The target is DNA polymerase V from Enterobacteriaceae, and the sequence used here may represent just one domain of it. The binder is a nanobody, numbered sequentially along its chain. All structures and binding effects that follow are computed, not measured.

Target sequence: MPRKSEVGAAFRAAIELNPKGYKCLRTTDFVRELRARNWPFNNSDANAWIRRYQPDFVDKTEGEGDNRYWILRNMGRVH

Starting nanobody: QVQLQESGGGLVQAGGSLRLSCAASGRTSSLAVMGWFRQAPGKEREFVATVSLLFSARVYADFVKGRFTLSRDNAKNMVYLQMNSLKPEDTAVYYCGASVEFRGPHSPENYDYWGQGTQVTVSS

The site spans the target's N-terminal stretch from Arg3 to Val7, the segment from Arg37 to Asn42, which is mostly loop, and a helix bearing Asp45, Ala48 and Trp49. The nanobody's CDR2 loop lies against the helix and the loop around Trp39. CDR3 reaches that same loop and the N-terminal stretch, while Val33 of CDR1 rests on Trp39.

## Trial 1: position 106

Mutating histidine 106 to glycine in CDR3 is predicted to diminish binding. The histidine rests against the target's Asn38, but the variant cannot be placed reliably, so its contacts are unknown. Glycine may make this part of the loop too flexible. The starting nanobody remains the working design.

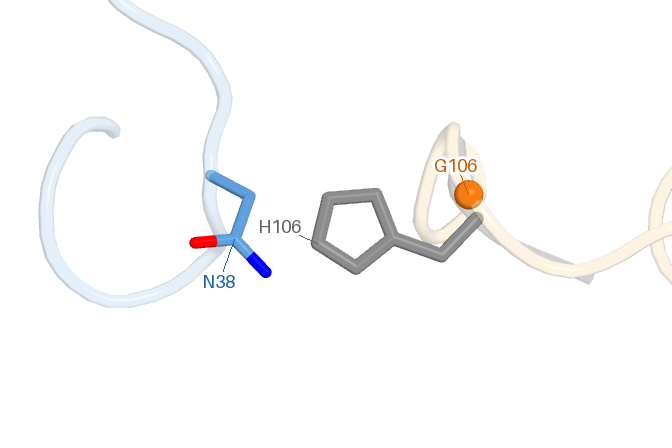
Histidine 106 to glycine near the target's Asn38, with the old side chain in gray, the new residue in orange and the target in blue. The close-ups each come from a single predicted structure, whose polar contacts are dashed; some don't hold up in repeat predictions, and the text doesn't count them.

## Trial 2: position 103

Arginine 103 to glycine, also in CDR3, is predicted to be harmless. Both residues hydrogen-bond to the target's Trp39 through their backbone, which probably explains why the side chain can go. With no gain, the mutation is not kept.

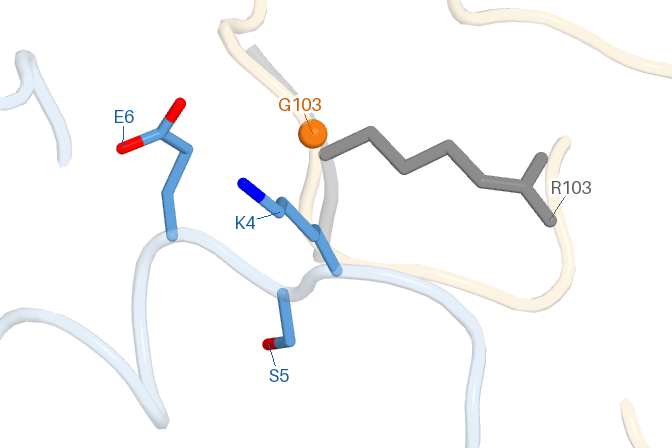
Arginine 103 to glycine, with the target's Lys4, Ser5 and Glu6.

## Trial 3: position 103

With arginine 103 to leucine, the design ranks about the same. The backbone bond to the target's Trp39 persists, and leucine adds packing against its Arg3 without apparent benefit. Arginine stays.

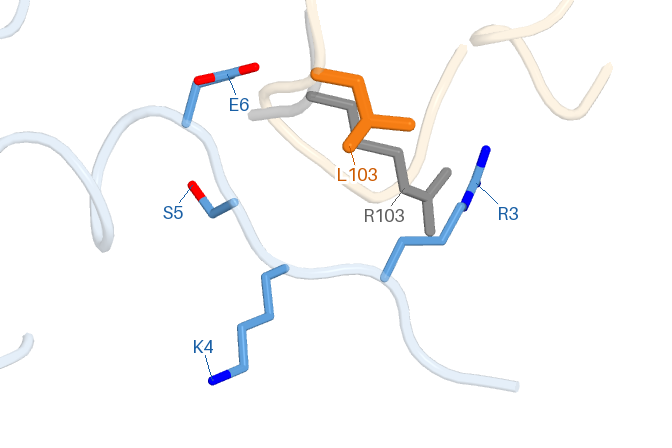
Arginine 103 to leucine beside target residues Arg3 through Glu6.

## Trial 4: position 55

Phenylalanine 55 to tryptophan in CDR2 is expected to leave affinity essentially unchanged. Phenylalanine lies against the target's Phe41, Asp45, Ala48 and Trp49. Tryptophan covers the same patch and extends to Arg52 and Tyr53, so there is room for a larger ring but no evident reward. The working design keeps phenylalanine.

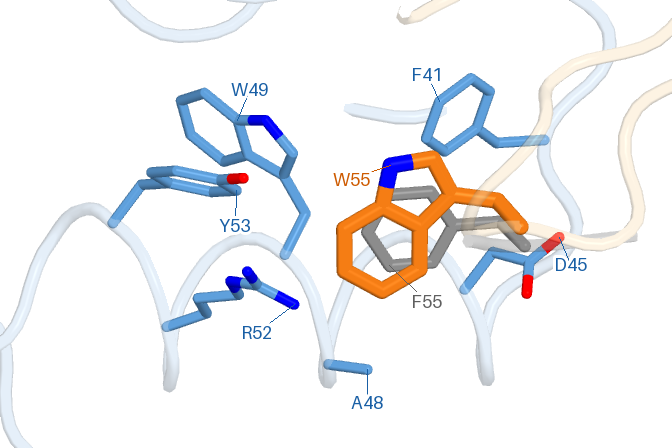
Phenylalanine 55 to tryptophan among the target's Phe41, Asp45, Ala48, Trp49, Arg52 and Tyr53.

## Trial 5: position 55

For phenylalanine 55 to leucine, the predicted effect is strongly negative. The model no longer settles on a dependable complex, and the mutation is dropped. Leucine is hydrophobic too, so the patch around the target's Phe41 and Trp49 seems to need the broad, flat face that phenylalanine and tryptophan share.

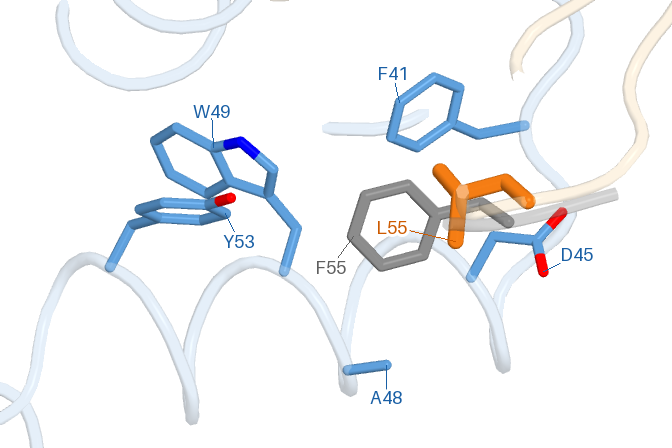
Phenylalanine 55 to leucine, with the target's Phe41, Asp45, Ala48, Trp49 and Tyr53.

## Trial 6: positions 102 and 103

Phenylalanine 102 to histidine and arginine 103 to asparagine, made together in CDR3, are predicted to be neutral. His102 keeps the backbone-to-backbone hydrogen bond with the target's Glu6 and the packing on Val7 and Trp39, but loses touch with Phe41. Asn103 retains the backbone bond to Trp39, and the binder's Asn110 gains a backbone hydrogen bond to the target's Arg3. A smaller, more polar ring appears acceptable at 102, at least in this pairing. Neither mutation is carried forward.

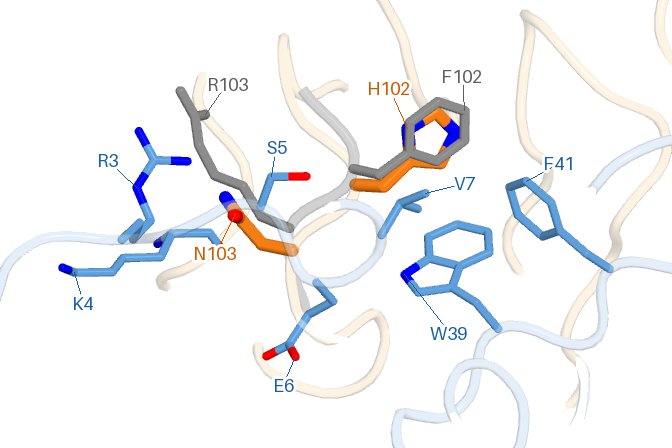
Phenylalanine 102 to histidine and arginine 103 to asparagine, with the target's Arg3 through Val7, Trp39 and Phe41.

## Trial 7: position 104

Glycine 104 to lysine in CDR3 is predicted to boost binding. Glycine only grazes the target's Glu6, whereas lysine lies against it. A long, positive side chain plausibly suits this acidic neighbor, although no salt bridge is modelled, and replacing glycine may also steady the loop. Lys104 joins the working design.

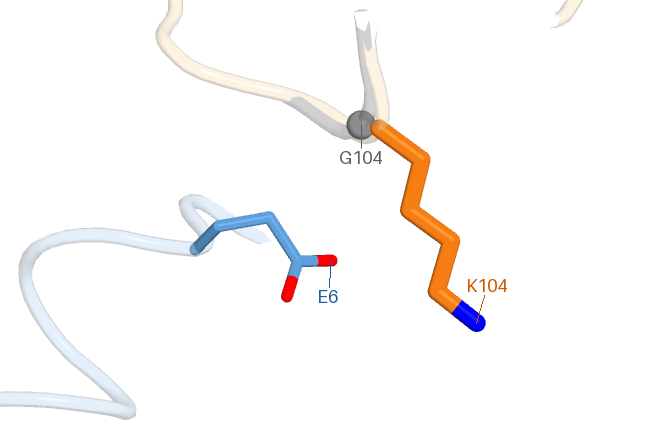
Glycine 104 to lysine next to the target's Glu6.

## Trial 8: position 54

Leucine 54 to aspartate in CDR2 is expected to enhance affinity. Leucine makes only glancing contact with the target's Tyr53, while aspartate forms a salt bridge with Arg52. The gain may come from trading a poorly used hydrophobic group for a complementary charge. The working design now carries Asp54 and Lys104.

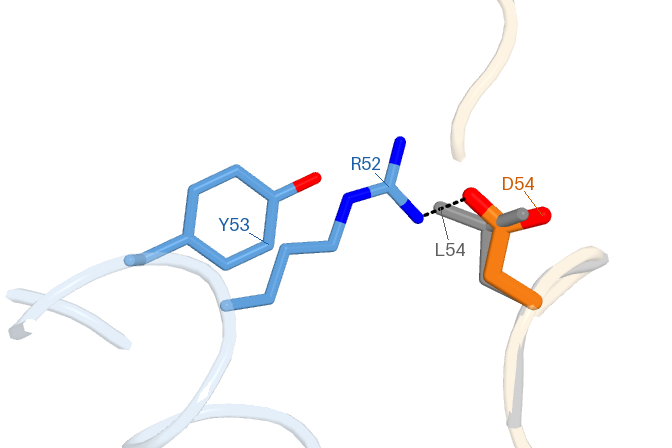
Leucine 54 to aspartate, with the target's Arg52 and Tyr53.

## Trial 9: position 56

Changing serine 56 to lysine in CDR2 makes no clear difference to predicted binding. In the working design, serine hydrogen-bonds to the target's Asn42 and Asp45, with a further backbone bond to Asp45. Lysine keeps only the backbone bond and packs against Asp45 without forming a salt bridge. Either the serine hydroxyl contributes little or the new packing offsets its loss. Serine is retained.

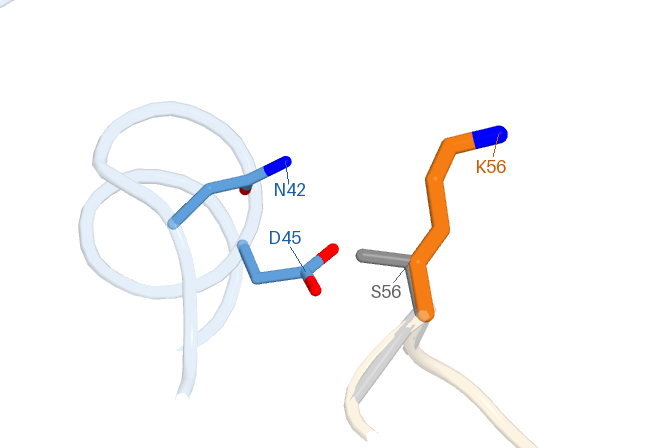
Serine 56 to lysine near the target's Asn42 and Asp45.

## Trial 10: position 105

Proline 105 to isoleucine in CDR3 ranks far worse. Proline sits against the target's Asn38 and Trp39, and without it no trustworthy binding arrangement emerges. Its ring may both fit the tryptophan and hold the loop in shape, a restraint that isoleucine cannot supply. The proline stays.

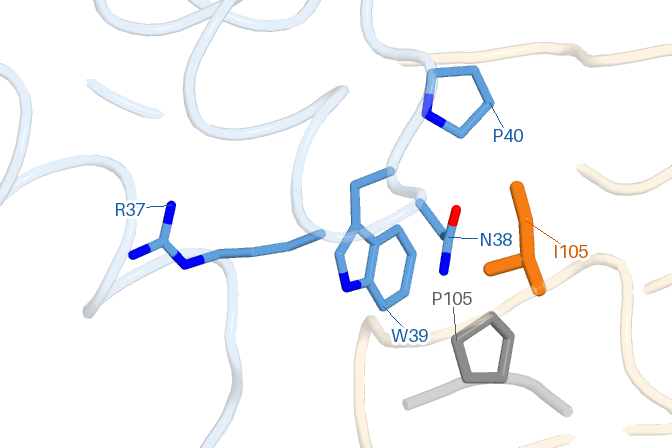
Proline 105 to isoleucine beside target residues Arg37 through Pro40.

## Trial 11: position 50

Threonine 50 to arginine in CDR2 is predicted to be very harmful. Threonine is among the binder residues surrounding the target's Trp39, and the arginine variant cannot be positioned with confidence. A long, charged side chain probably crowds the space that the tryptophan occupies. The mutation is discarded.

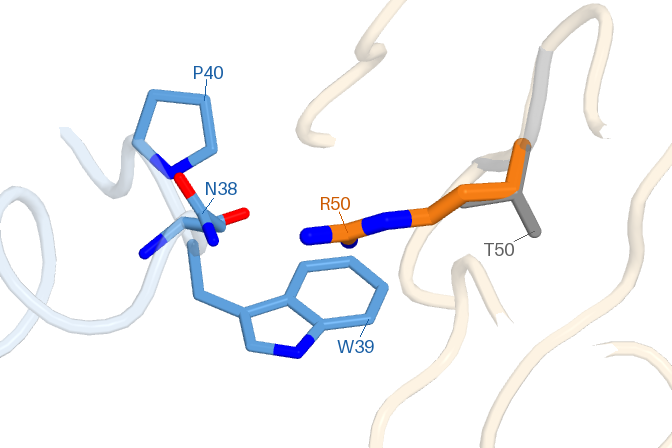
Threonine 50 to arginine, overlaid on the earlier design's pose, with the target's Asn38, Trp39 and Pro40.

## Trial 12: position 102

The predicted effect of phenylalanine 102 to serine is sharply negative. Phenylalanine packs against the target's Val7, Trp39 and Phe41 while its backbone pairs with Glu6; with serine, the binding mode becomes uncertain. Serine could in principle make the same backbone bond, so the missing ring is the likelier cause. The working design is unchanged.

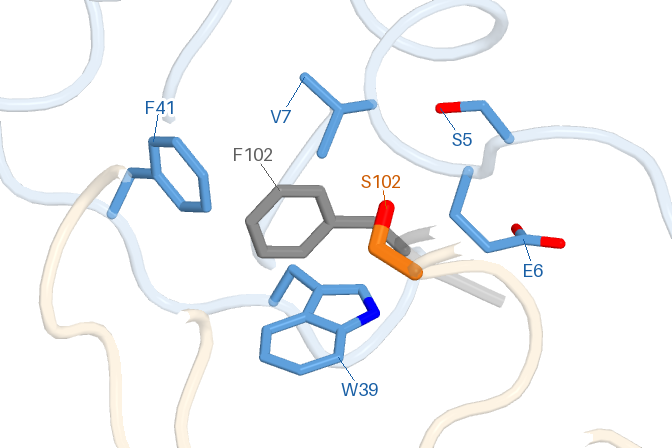
Phenylalanine 102 to serine, superimposed on the earlier design's pose, with the target's Ser5, Glu6, Val7, Trp39 and Phe41.

## Trial 13: position 102

Phenylalanine 102 to arginine is expected to reduce affinity greatly. Again no reliable complex is obtained, and phenylalanine stays. Size alone is apparently not enough: a flexible, charged chain seems a poor substitute for a ring against the target's nonpolar Val7, Trp39 and Phe41.

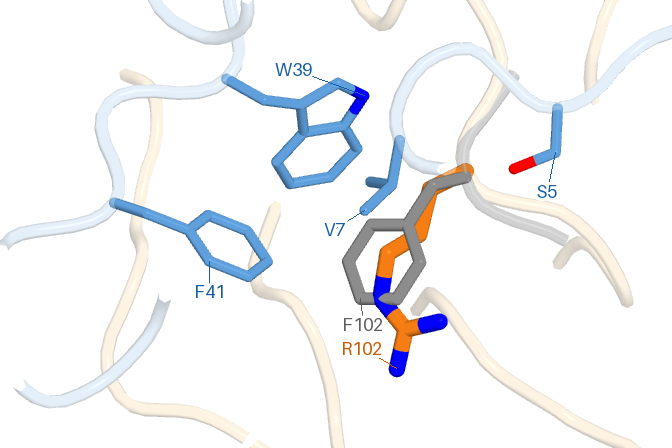
Phenylalanine 102 to arginine among the target's Ser5, Val7, Trp39 and Phe41.

## Trial 14: position 57

With alanine 57 to isoleucine in CDR2, the design ranks much worse. Alanine touches the target's Pro40 and Phe41, and isoleucine keeps both while adding Trp39. The contacts do not explain the loss, though a bulky side chain branching close to the backbone may strain the loop. Isoleucine is not adopted.

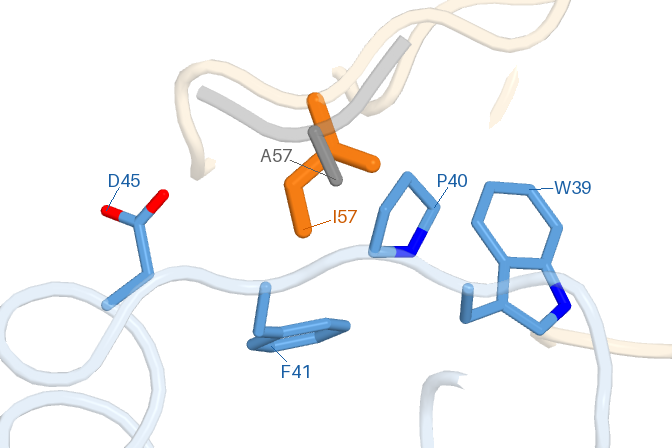
Alanine 57 to isoleucine, with the target's Trp39, Pro40, Phe41 and Asp45.

## Trial 15: positions 57 and 102

Together, alanine 57 to proline and phenylalanine 102 to tyrosine are predicted to be helpful. Pro57 adds the target's Trp39 to the existing contacts with Pro40 and Phe41. Tyr102 preserves the backbone pairing with Glu6 and the packing on Val7, Trp39 and Phe41. Elsewhere, the binder's Asp54 loses its salt bridge to the target's Arg52.

Isoleucine at 57 also reached Trp39, so that contact alone is an unlikely explanation. Proline may stiffen CDR2 favorably, or tyrosine may fit its site better, but this trial cannot separate the two. Both enter the working design.

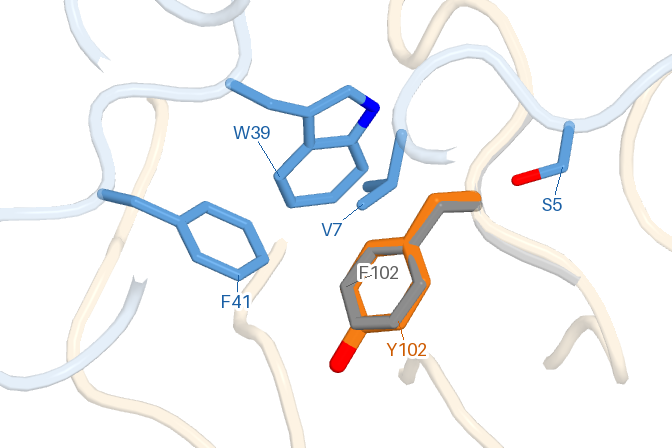
Phenylalanine 102 to tyrosine, with the target's Ser5, Val7, Trp39 and Phe41.

## Trial 16: position 106

Histidine 106 to methionine leaves predicted binding about level. Methionine gives up the packing on the target's Asn38 and finds no consistent partner. That contact therefore looks dispensable, suggesting that glycine's earlier penalty came from its effect on the loop. Histidine remains.

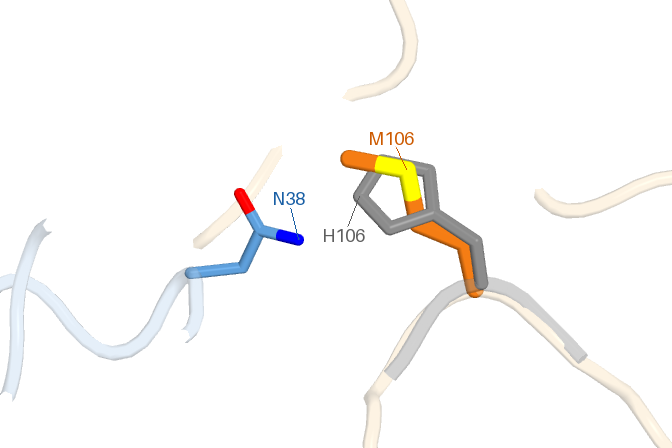
Histidine 106 to methionine near the target's Asn38.

## Trial 17: position 57

Proline 57 to threonine is predicted to diminish binding. Threonine still packs on the target's Pro40 and Phe41 and gains side-chain and backbone hydrogen bonds to Asp45, but it loses Trp39. The new bonds apparently do not make up for proline's shape or rigidity. Threonine branches close to the backbone like isoleucine, which may be a shared liability. Pro57 is kept.

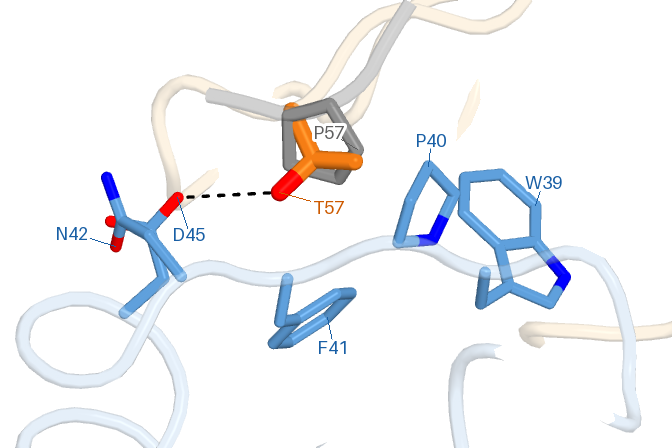
Proline 57 to threonine, with the target's Trp39, Pro40, Phe41, Asn42 and Asp45.

## Trial 18: positions 106 and 109

Combining histidine 106 to methionine with glutamate 109 to serine in CDR3 ranks about even with the working design. Met106 again lets go of the target's Asn38. Glu109 packs on the target's Arg3 and makes a backbone hydrogen bond to it, whereas serine only brushes it. The binder's Arg103 also ends up close to the like-charged Arg3. Since methionine alone was neutral, the Glu109 contacts seem to matter little. Neither mutation is kept.

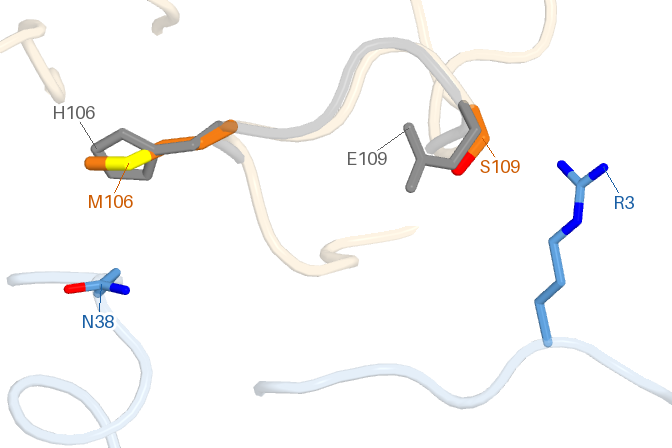
Glutamate 109 to serine and histidine 106 to methionine, with the target's Arg3 and Asn38.

## The final design

The best design is the one from trial 15, carrying leucine 54 to aspartate, alanine 57 to proline, phenylalanine 102 to tyrosine and glycine 104 to lysine. It ranks far better than the starting nanobody, and its interface is predicted with moderate confidence.

Final sequence: QVQLQESGGGLVQAGGSLRLSCAASGRTSSLAVMGWFRQAPGKEREFVATVSLDFSPRVYADFVKGRFTLSRDNAKNMVYLQMNSLKPEDTAVYYCGASVEYRKPHSPENYDYWGQGTQVTVSS

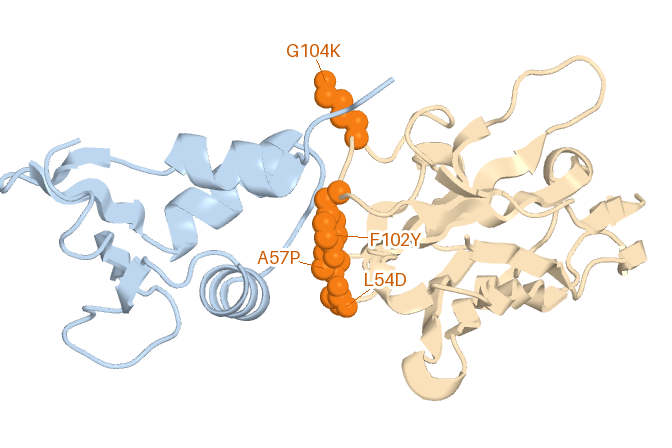
The whole final complex, with the target in pale blue, the binder in pale orange and the side chains that differ from the start as orange spheres.

## What this target wants

The predictions favor a binder built around the target's Trp39 and Phe41. Binder residues Val33, Thr50, Pro57, Val59, Tyr102 and Pro105 surround Trp39, while Phe55 covers Phe41 and the adjacent helix. Position 55 wants phenylalanine or tryptophan. Position 102 also wants an aromatic ring, with tyrosine in the best design. Threonine suits 50, and proline suits both 57 and 105.

At the edges, the predictions favor charges that complement the target: lysine at 104 beside Glu6, and aspartate at 54 near Arg52, although that salt bridge is absent from the final model. Positions 56 and 103 keep their backbone hydrogen bonds, to the target's Asp45 and Trp39 respectively, with every side chain tried. Position 106 accepts methionine, and 109 accepts serine alongside it.

The predictions argue against nonaromatic residues at 55 or 102, arginine at 50, isoleucine or threonine at 57, isoleucine at 105 and glycine at 106. Extra contacts alone do not reliably improve predicted binding here; side-chain shape and loop restraint appear to count for more.